Student: The target is a VapC family toxin from a Pseudomonas type II toxin-antitoxin system.

Target sequence: MHLLLDTHVVIWALTDDPRLRPHVRDMLLNPENERYYSAAVLWEIAIKTPQRMGLKVSVETLARALRDAGYHEVPISAAHALGIARLPAIHSDPFDRIQYCQAIEMGALLLTADATLLRYGFPCTDARRDPPPGTTGR

Starting minibinder: MTEKEERRRERREILREAYEYRDRVAALERESDDPEERKALRKRRENAQRQIDYYERAEAEAEAADAQ

Tutor: All structures and binding effects here are predictions; none of these binders has been made or tested.

Student: The first mutant changes the binder's arginine 7 to tryptophan and lysine 43 to glutamate. Arg7 lies against target Pro22 and forms a salt bridge with Asp26, while Lys43 pairs with target Glu105. What happens?

Tutor: Predicted binding is reduced, and the binder sits differently. Trp7 meets the target's tail around Arg129 to Thr135, and Glu43 has no stable partner. Losing both salt bridges may explain the shift. The start remains the working design.

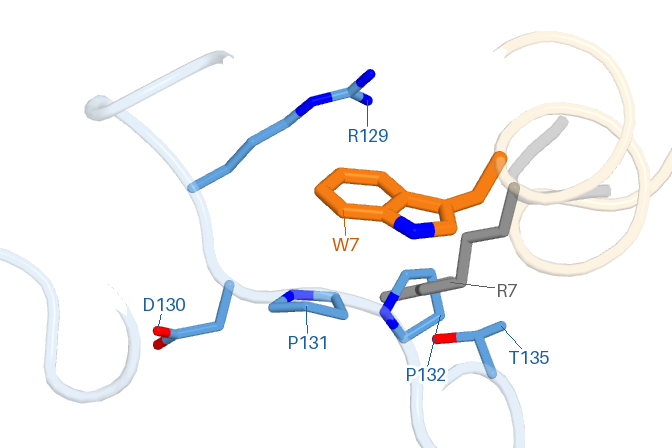
Arginine 7 to tryptophan near target Arg129 to Pro132 and Thr135, with the old binder overlaid on the mutant's pose (old side chain gray, new orange, target residues blue). In every panel, a dashed line is a polar contact in that particular model; some don't hold up in repeat predictions, and the text doesn't count them.

Student: What about glutamate 10 to glutamine with arginine 44 to tyrosine? Glu10 touches target Arg21 and hydrogen-bonds to the His23 backbone; Arg44 rests on target Ile104.

Tutor: This is a far poorer predicted binder, with no reliable placement on the target. Removing an acid beside target Arg21 could be costly, but Tyr44 may also be responsible.

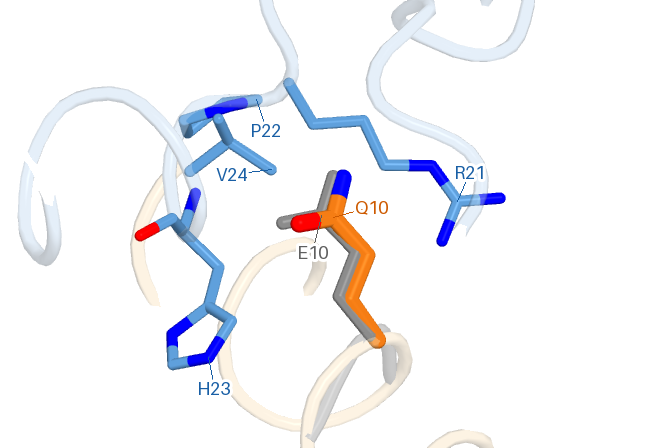
Glutamate 10 to glutamine, overlaid on the earlier pose beside target Arg21 to Val24.

Student: And tyrosine 21 to phenylalanine with tyrosine 55 to phenylalanine? Tyr21 contacts target Phe122 and Pro123; Tyr55 contacts target Met1, His23, Met27 and Leu109.

Tutor: Predicted binding is improved, making this the working design. Phe21 meets target Ile104 and Phe122, while Phe55 keeps Met1, Met27 and Leu109. Neither hydroxyl had an evident hydrogen bond to the target, so plain rings probably suit these greasy surfaces better.

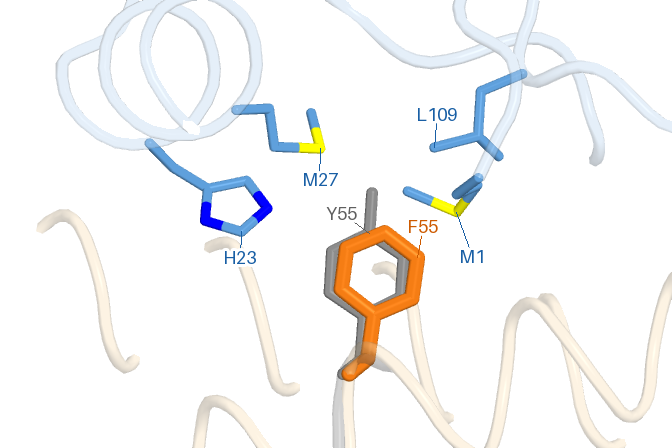
Tyrosine 55 to phenylalanine among target Met1, His23, Met27 and Leu109.

Student: Next are asparagine 47 to phenylalanine and glutamine 51 to valine, in the second helix. Asn47 touches target Gly107. Gln51 hydrogen-bonds to that glycine's backbone and contacts target Met1, Leu109 and Phe122.

Tutor: The mutant is a better predicted binder, and both substitutions carry forward. Phe47 spreads over target Gly107, Ala108, Phe122 and Pro123. Val51 gives up the hydrogen bond but keeps the nonpolar partners, and binder Ala48 now reaches Phe122. Covering this hydrophobic patch apparently outweighs the lost bond.

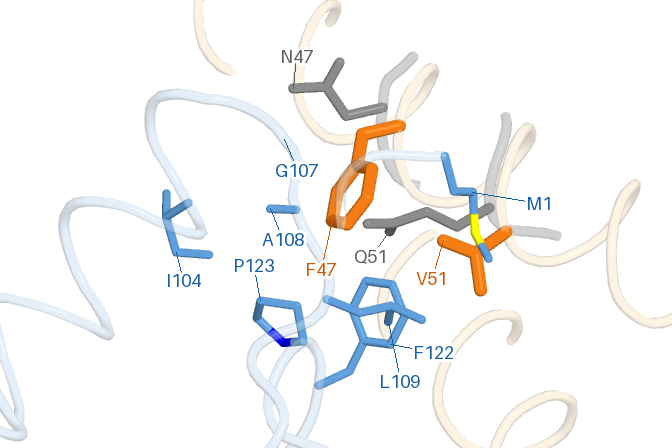
Asparagine 47 to phenylalanine and glutamine 51 to valine by target Met1, Gly107 to Leu109, Phe122 and Pro123.

Student: How about glutamate 10 to aspartate and alanine 58 to valine? Glu10 now pairs with target Arg21 as well as bonding to the His23 backbone. Ala58 makes no lasting contact.

Tutor: Predicted binding is improved, so the working design takes both. Asp10 keeps the salt bridge but loses the backbone bond, binder Glu13 lets go of target Arg21, and Val58 has no stable partner. The contacts don't explain the gain.

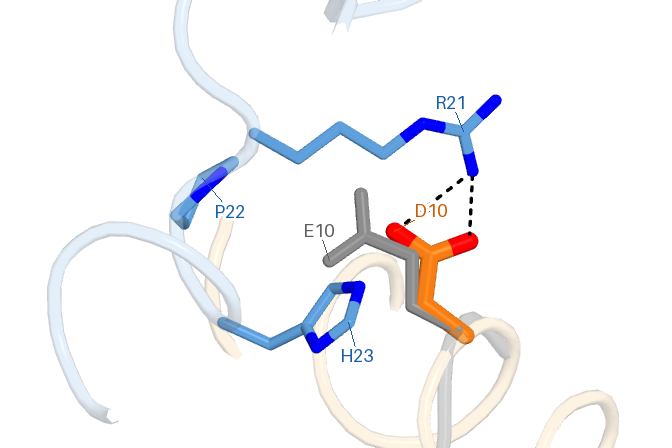
Glutamate 10 to aspartate beside target Arg21, Pro22 and His23.

Student: Suppose we combine aspartate 10 to glutamate with phenylalanine 55 to methionine. Asp10 pairs with target Arg21, and Phe55 sits against target Met1, Met27 and Leu109.

Tutor: Predicted binding is essentially unchanged, and the working design stays. Glu10 regains the bond to target His23, binder Glu13 takes over the Arg21 salt bridge, and Met55 shifts to His23. Both substitutions may be tolerated, or their effects may cancel.

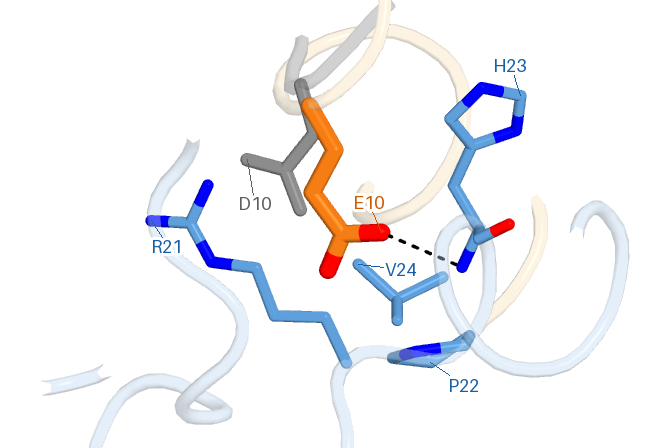
Aspartate 10 to glutamate beside target Arg21 to Val24.

Student: What of phenylalanine 21 to leucine and phenylalanine 55 to lysine? Phe21 leans on target Phe122, and Phe55 on target Met1, Met27 and Leu109.

Tutor: Predicted binding is greatly reduced, and no trustworthy pose emerges. Placing a charged lysine among those hydrophobic residues is a likely cause, though losing the ring at 21 may contribute.

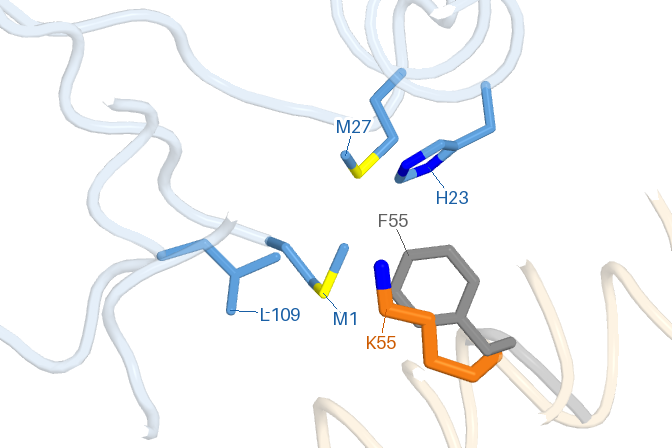
Phenylalanine 55 to lysine, overlaid on the earlier pose near target Met1, His23, Met27 and Leu109.

Student: And arginine 7 to lysine with isoleucine 14 to valine? Arg7 contacts target Pro22 and His23 and pairs with Asp26; Ile14 touches target His23 and Thr125.

Tutor: There is no real change in predicted binding, so neither is adopted. Lys7 preserves the salt bridge, suggesting either positive side chain serves. The shorter Val14 only grazes its partners, at little apparent cost.

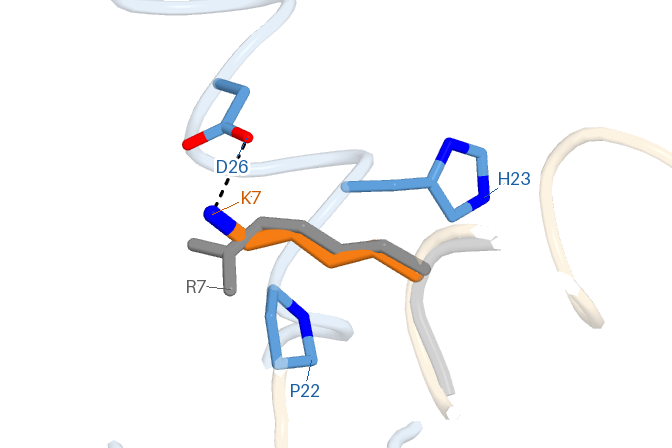
Arginine 7 to lysine facing target Pro22, His23 and Asp26.

Student: Then there is arginine 7 to tyrosine with lysine 43 to aspartate. Arg7 pairs with target Asp26, while Lys43 now only brushes target Glu105.

Tutor: That gives a much poorer predicted binder. Tyr7 keeps the same neighbours but offers Asp26 only a hydrogen bond, and Asp43 finds no partner. Both substitutions remove positive charge near target acids, and Asp43 may also be repelled by Glu105.

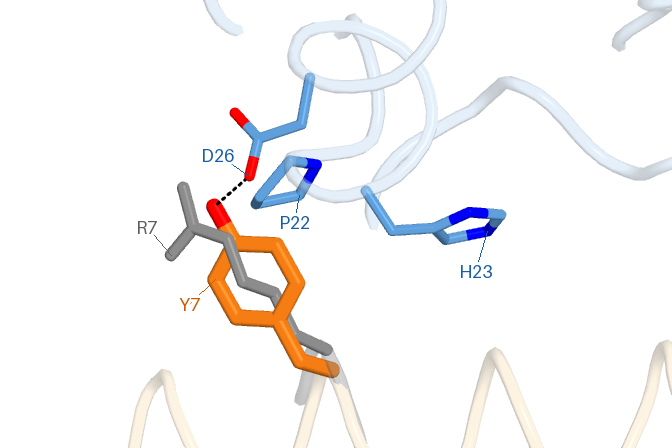
Arginine 7 to tyrosine against target Pro22, His23 and Asp26.

Student: What about arginine 7 to glutamine plus phenylalanine 21 to leucine? Their contacts include the salt bridge to target Asp26 and the packing against target Phe122, respectively.

Tutor: Predicted binding is reduced. Gln7 makes a hydrogen bond in place of the salt bridge. Leu21 still touches Phe122, but binder Ile14, Arg44 and Ala48 each lose a contact. Since Leu21 permits a pose here, Lys55 looks more responsible for the earlier large drop.

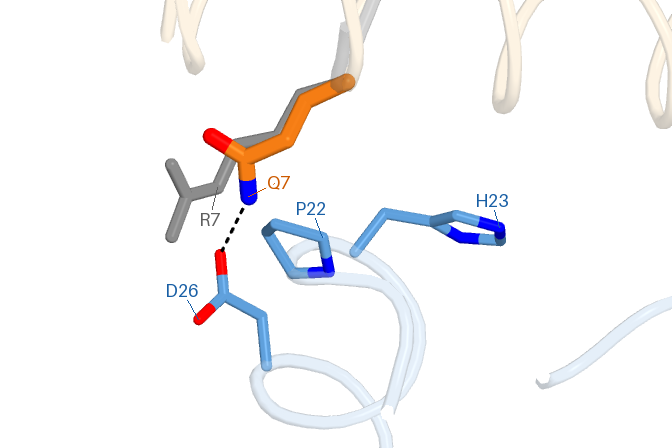
Arginine 7 to glutamine near target Pro22, His23 and Asp26.

Student: Consider phenylalanine 21 to isoleucine and phenylalanine 47 to tyrosine. Both rings touch target Phe122, and Phe47 also covers target Gly107 to Leu109 and Pro123.

Tutor: Predicted binding is sharply reduced. Ile21 still meets Phe122. Tyr47 hydrogen-bonds to the backbone of target His2 and Leu109 but leaves Pro123, and binder Ile14, Arg44 and Phe55 each lose a partner. Accommodating the hydroxyl may disturb the packing, though Ile21 could share the blame.

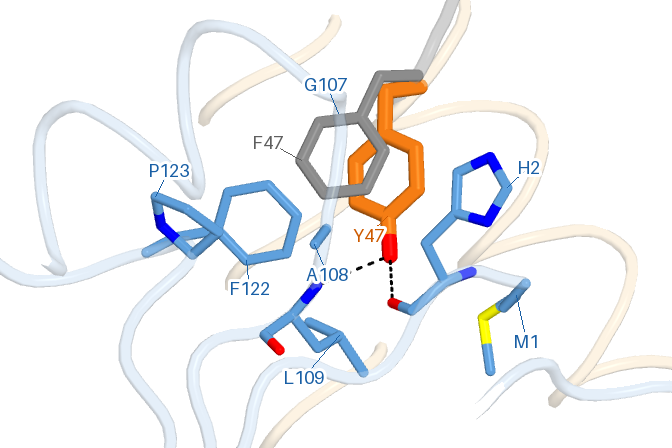
Phenylalanine 47 to tyrosine among target Met1, His2, Gly107 to Leu109, Phe122 and Pro123.

Student: How do aspartate 10 to arginine and arginine 50 to methionine fare? Asp10 pairs with target Arg21; Arg50 hardly reaches target Met1 and Gly107.

Tutor: The mutant is a far poorer predicted binder. Arg10 finds a salt bridge with target Asp130 but puts positive charge beside Arg21, while Met50 settles against target Met1. Repulsion at Arg21 is a plausible cause.

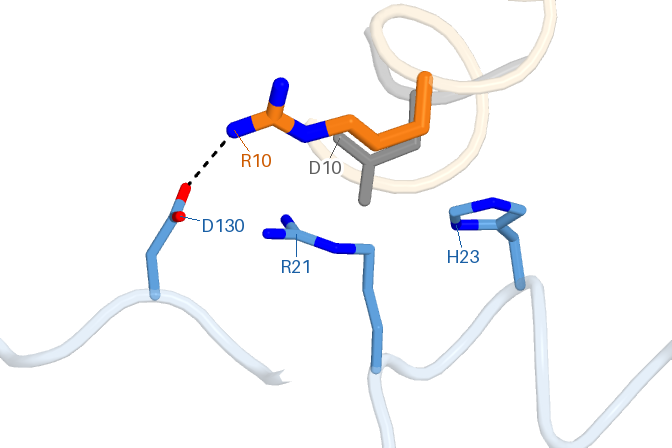
Aspartate 10 to arginine near target Arg21, His23 and Asp130.

Student: And glutamate 3 to isoleucine with phenylalanine 47 to isoleucine? Glu3 touches target Pro22 and pairs with Arg129. Phe47 spans target Gly107 to Leu109, Phe122 and Pro123.

Tutor: Predicted binding is reduced. Ile3 keeps only Pro22. Ile47 touches target Ile104, Gly107 and Phe122 but misses Ala108, Leu109 and Pro123. Either the lost salt bridge or the smaller hydrophobic footprint could account for it.

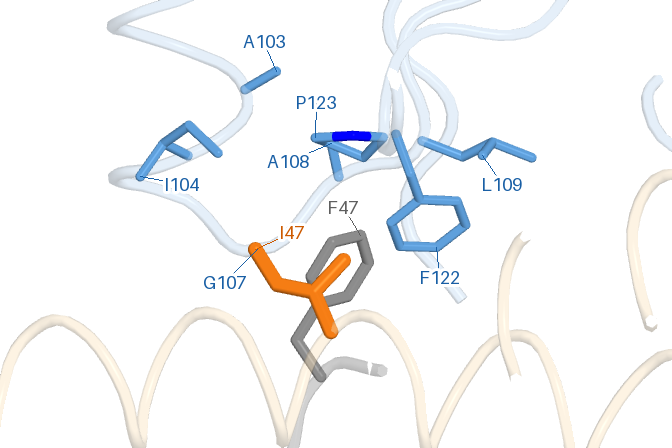
Phenylalanine 47 to isoleucine by target Ile104, Gly107 to Leu109, Phe122 and Pro123.

Student: What about aspartate 10 to glutamine and glutamate 17 to methionine? Asp10 has its salt bridge to target Arg21, and Glu17 lies against target Phe122.

Tutor: Predicted binding is greatly reduced. Met17 keeps the Phe122 contact, and Gln10 still touches target Arg21 and His23 but cannot form a salt bridge, although binder Glu13 supplies one. Every mutant lacking an acid at 10 has dropped sharply, suggesting that charge matters, but each carries a second substitution.

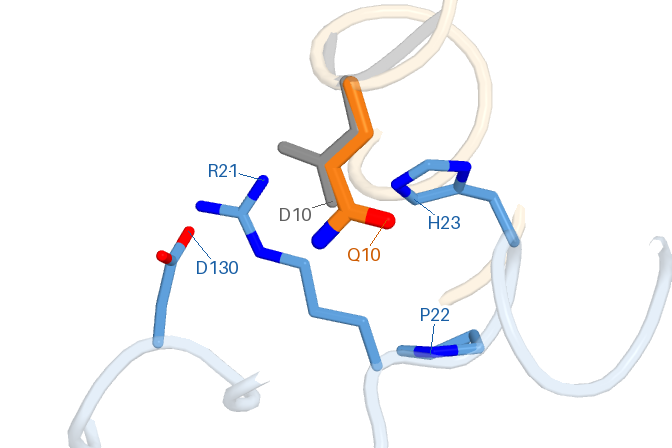
Aspartate 10 to glutamine near target Arg21 to His23 and Asp130.

Student: Take valine 51 to proline with arginine 57 to methionine. Val51 nestles against target Met1, Leu109 and Phe122; Arg57 pairs with target Glu32.

Tutor: It is a much poorer predicted binder, and its position on the target is uncertain. Proline probably distorts the second helix at the heart of the interface, and methionine cannot keep the salt bridge.

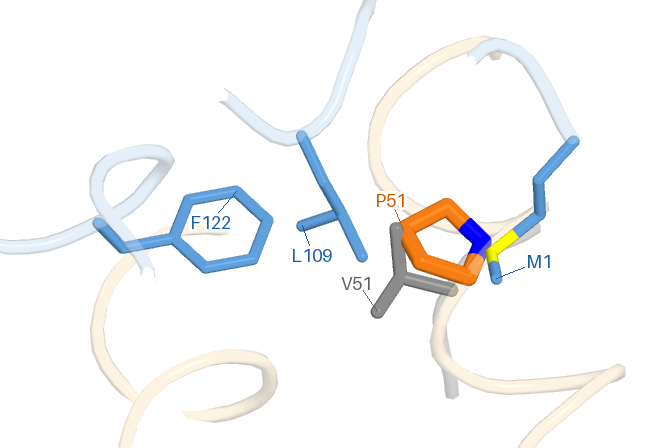
Valine 51 to proline, overlaid on the earlier pose by target Met1, Leu109 and Phe122.

Student: And arginine 7 to tyrosine with glutamate 17 to glutamine? Arg7 pairs with target Asp26, and Glu17 rests on target Phe122.

Tutor: Predicted binding is reduced. Tyr7 again substitutes a hydrogen bond for the salt bridge, and Gln17 only skims target Gly121, Phe122 and Cys124. The drop is milder than with Tyr7 and Asp43, hinting that Asp43 added harm of its own.

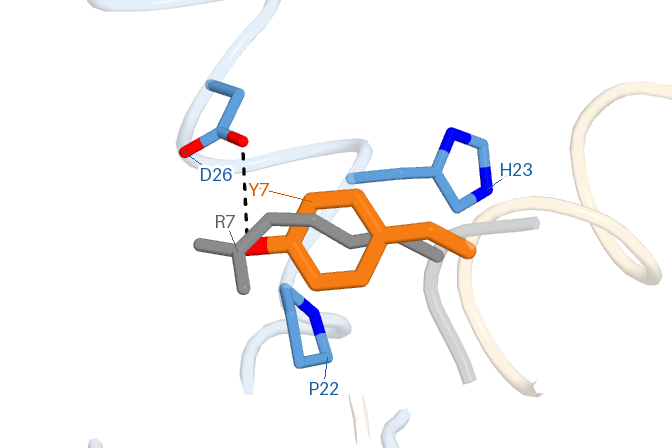
Arginine 7 to tyrosine beside target Pro22, His23 and Asp26.

Student: What of arginine 11 to leucine and alanine 48 to valine? Arg11 grazes target His23, and Ala48 touches target Phe122.

Tutor: This is a poorer predicted binder. Leu11 lies against His23 and Val48 retains Phe122, while binder Arg7 packs less closely with target Asp26. Valine might crowd the site or suit the helix less well, but the contacts give no clear explanation.

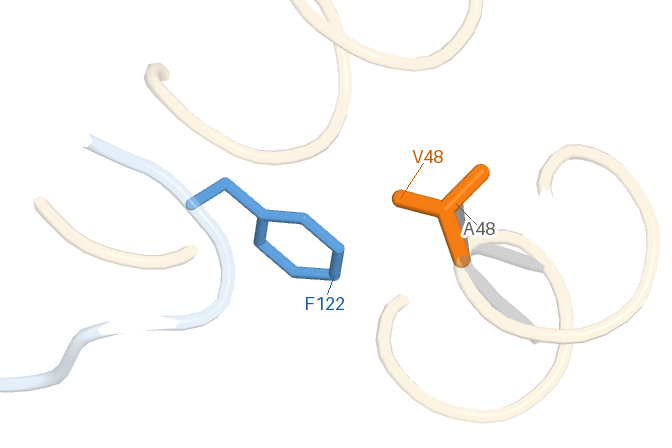
Alanine 48 to valine against target Phe122.

Student: Which design is best overall?

Tutor: The working design with Asp10, Phe21, Phe47, Val51, Phe55 and Val58. It is a far better predicted binder than the start, with a confidently modelled interface.

Final sequence: MTEKEERRRDRREILREAYEFRDRVAALERESDDPEERKALRKRREFAQRVIDYFERVEAEAEAADAQ

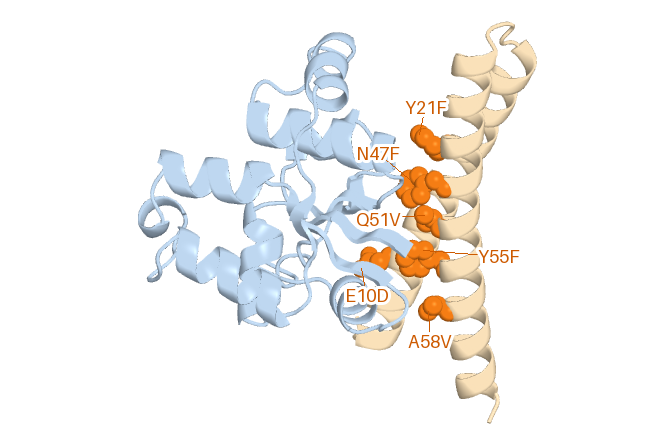
The final complex, with the target pale blue, the binder pale orange and side chains that differ from the start as orange spheres.

Student: So what does this target want from a binder?

Tutor: The predictions favor a hydrophobic core edged with matching charges, though paired substitutions leave individual credit uncertain. On the binder, Phe21, Phe47, Ala48 and Val51 gather around target Phe122, with Phe47 extending over Gly107 to Leu109 and Pro123. Phe55 covers target Met1, Met27 and Leu109, although methionine there seems tolerable. Binder Tyr54, never varied, hydrogen-bonds to target Asn30 and Asn33.

At the edge, they favor aspartate or glutamate at binder position 10, facing target Arg21, and arginine or lysine at 7, facing target Asp26. Binder Glu3 and Glu6 also pair with target Arg129, Arg9 with target Asp130, and Arg57 with target Glu32.

They argue against losing the charge at 7 or 10, placing an acid at 43, putting lysine at 55 or proline at 51, and trading phenylalanine at 21 or 47 for a branched side chain or tyrosine.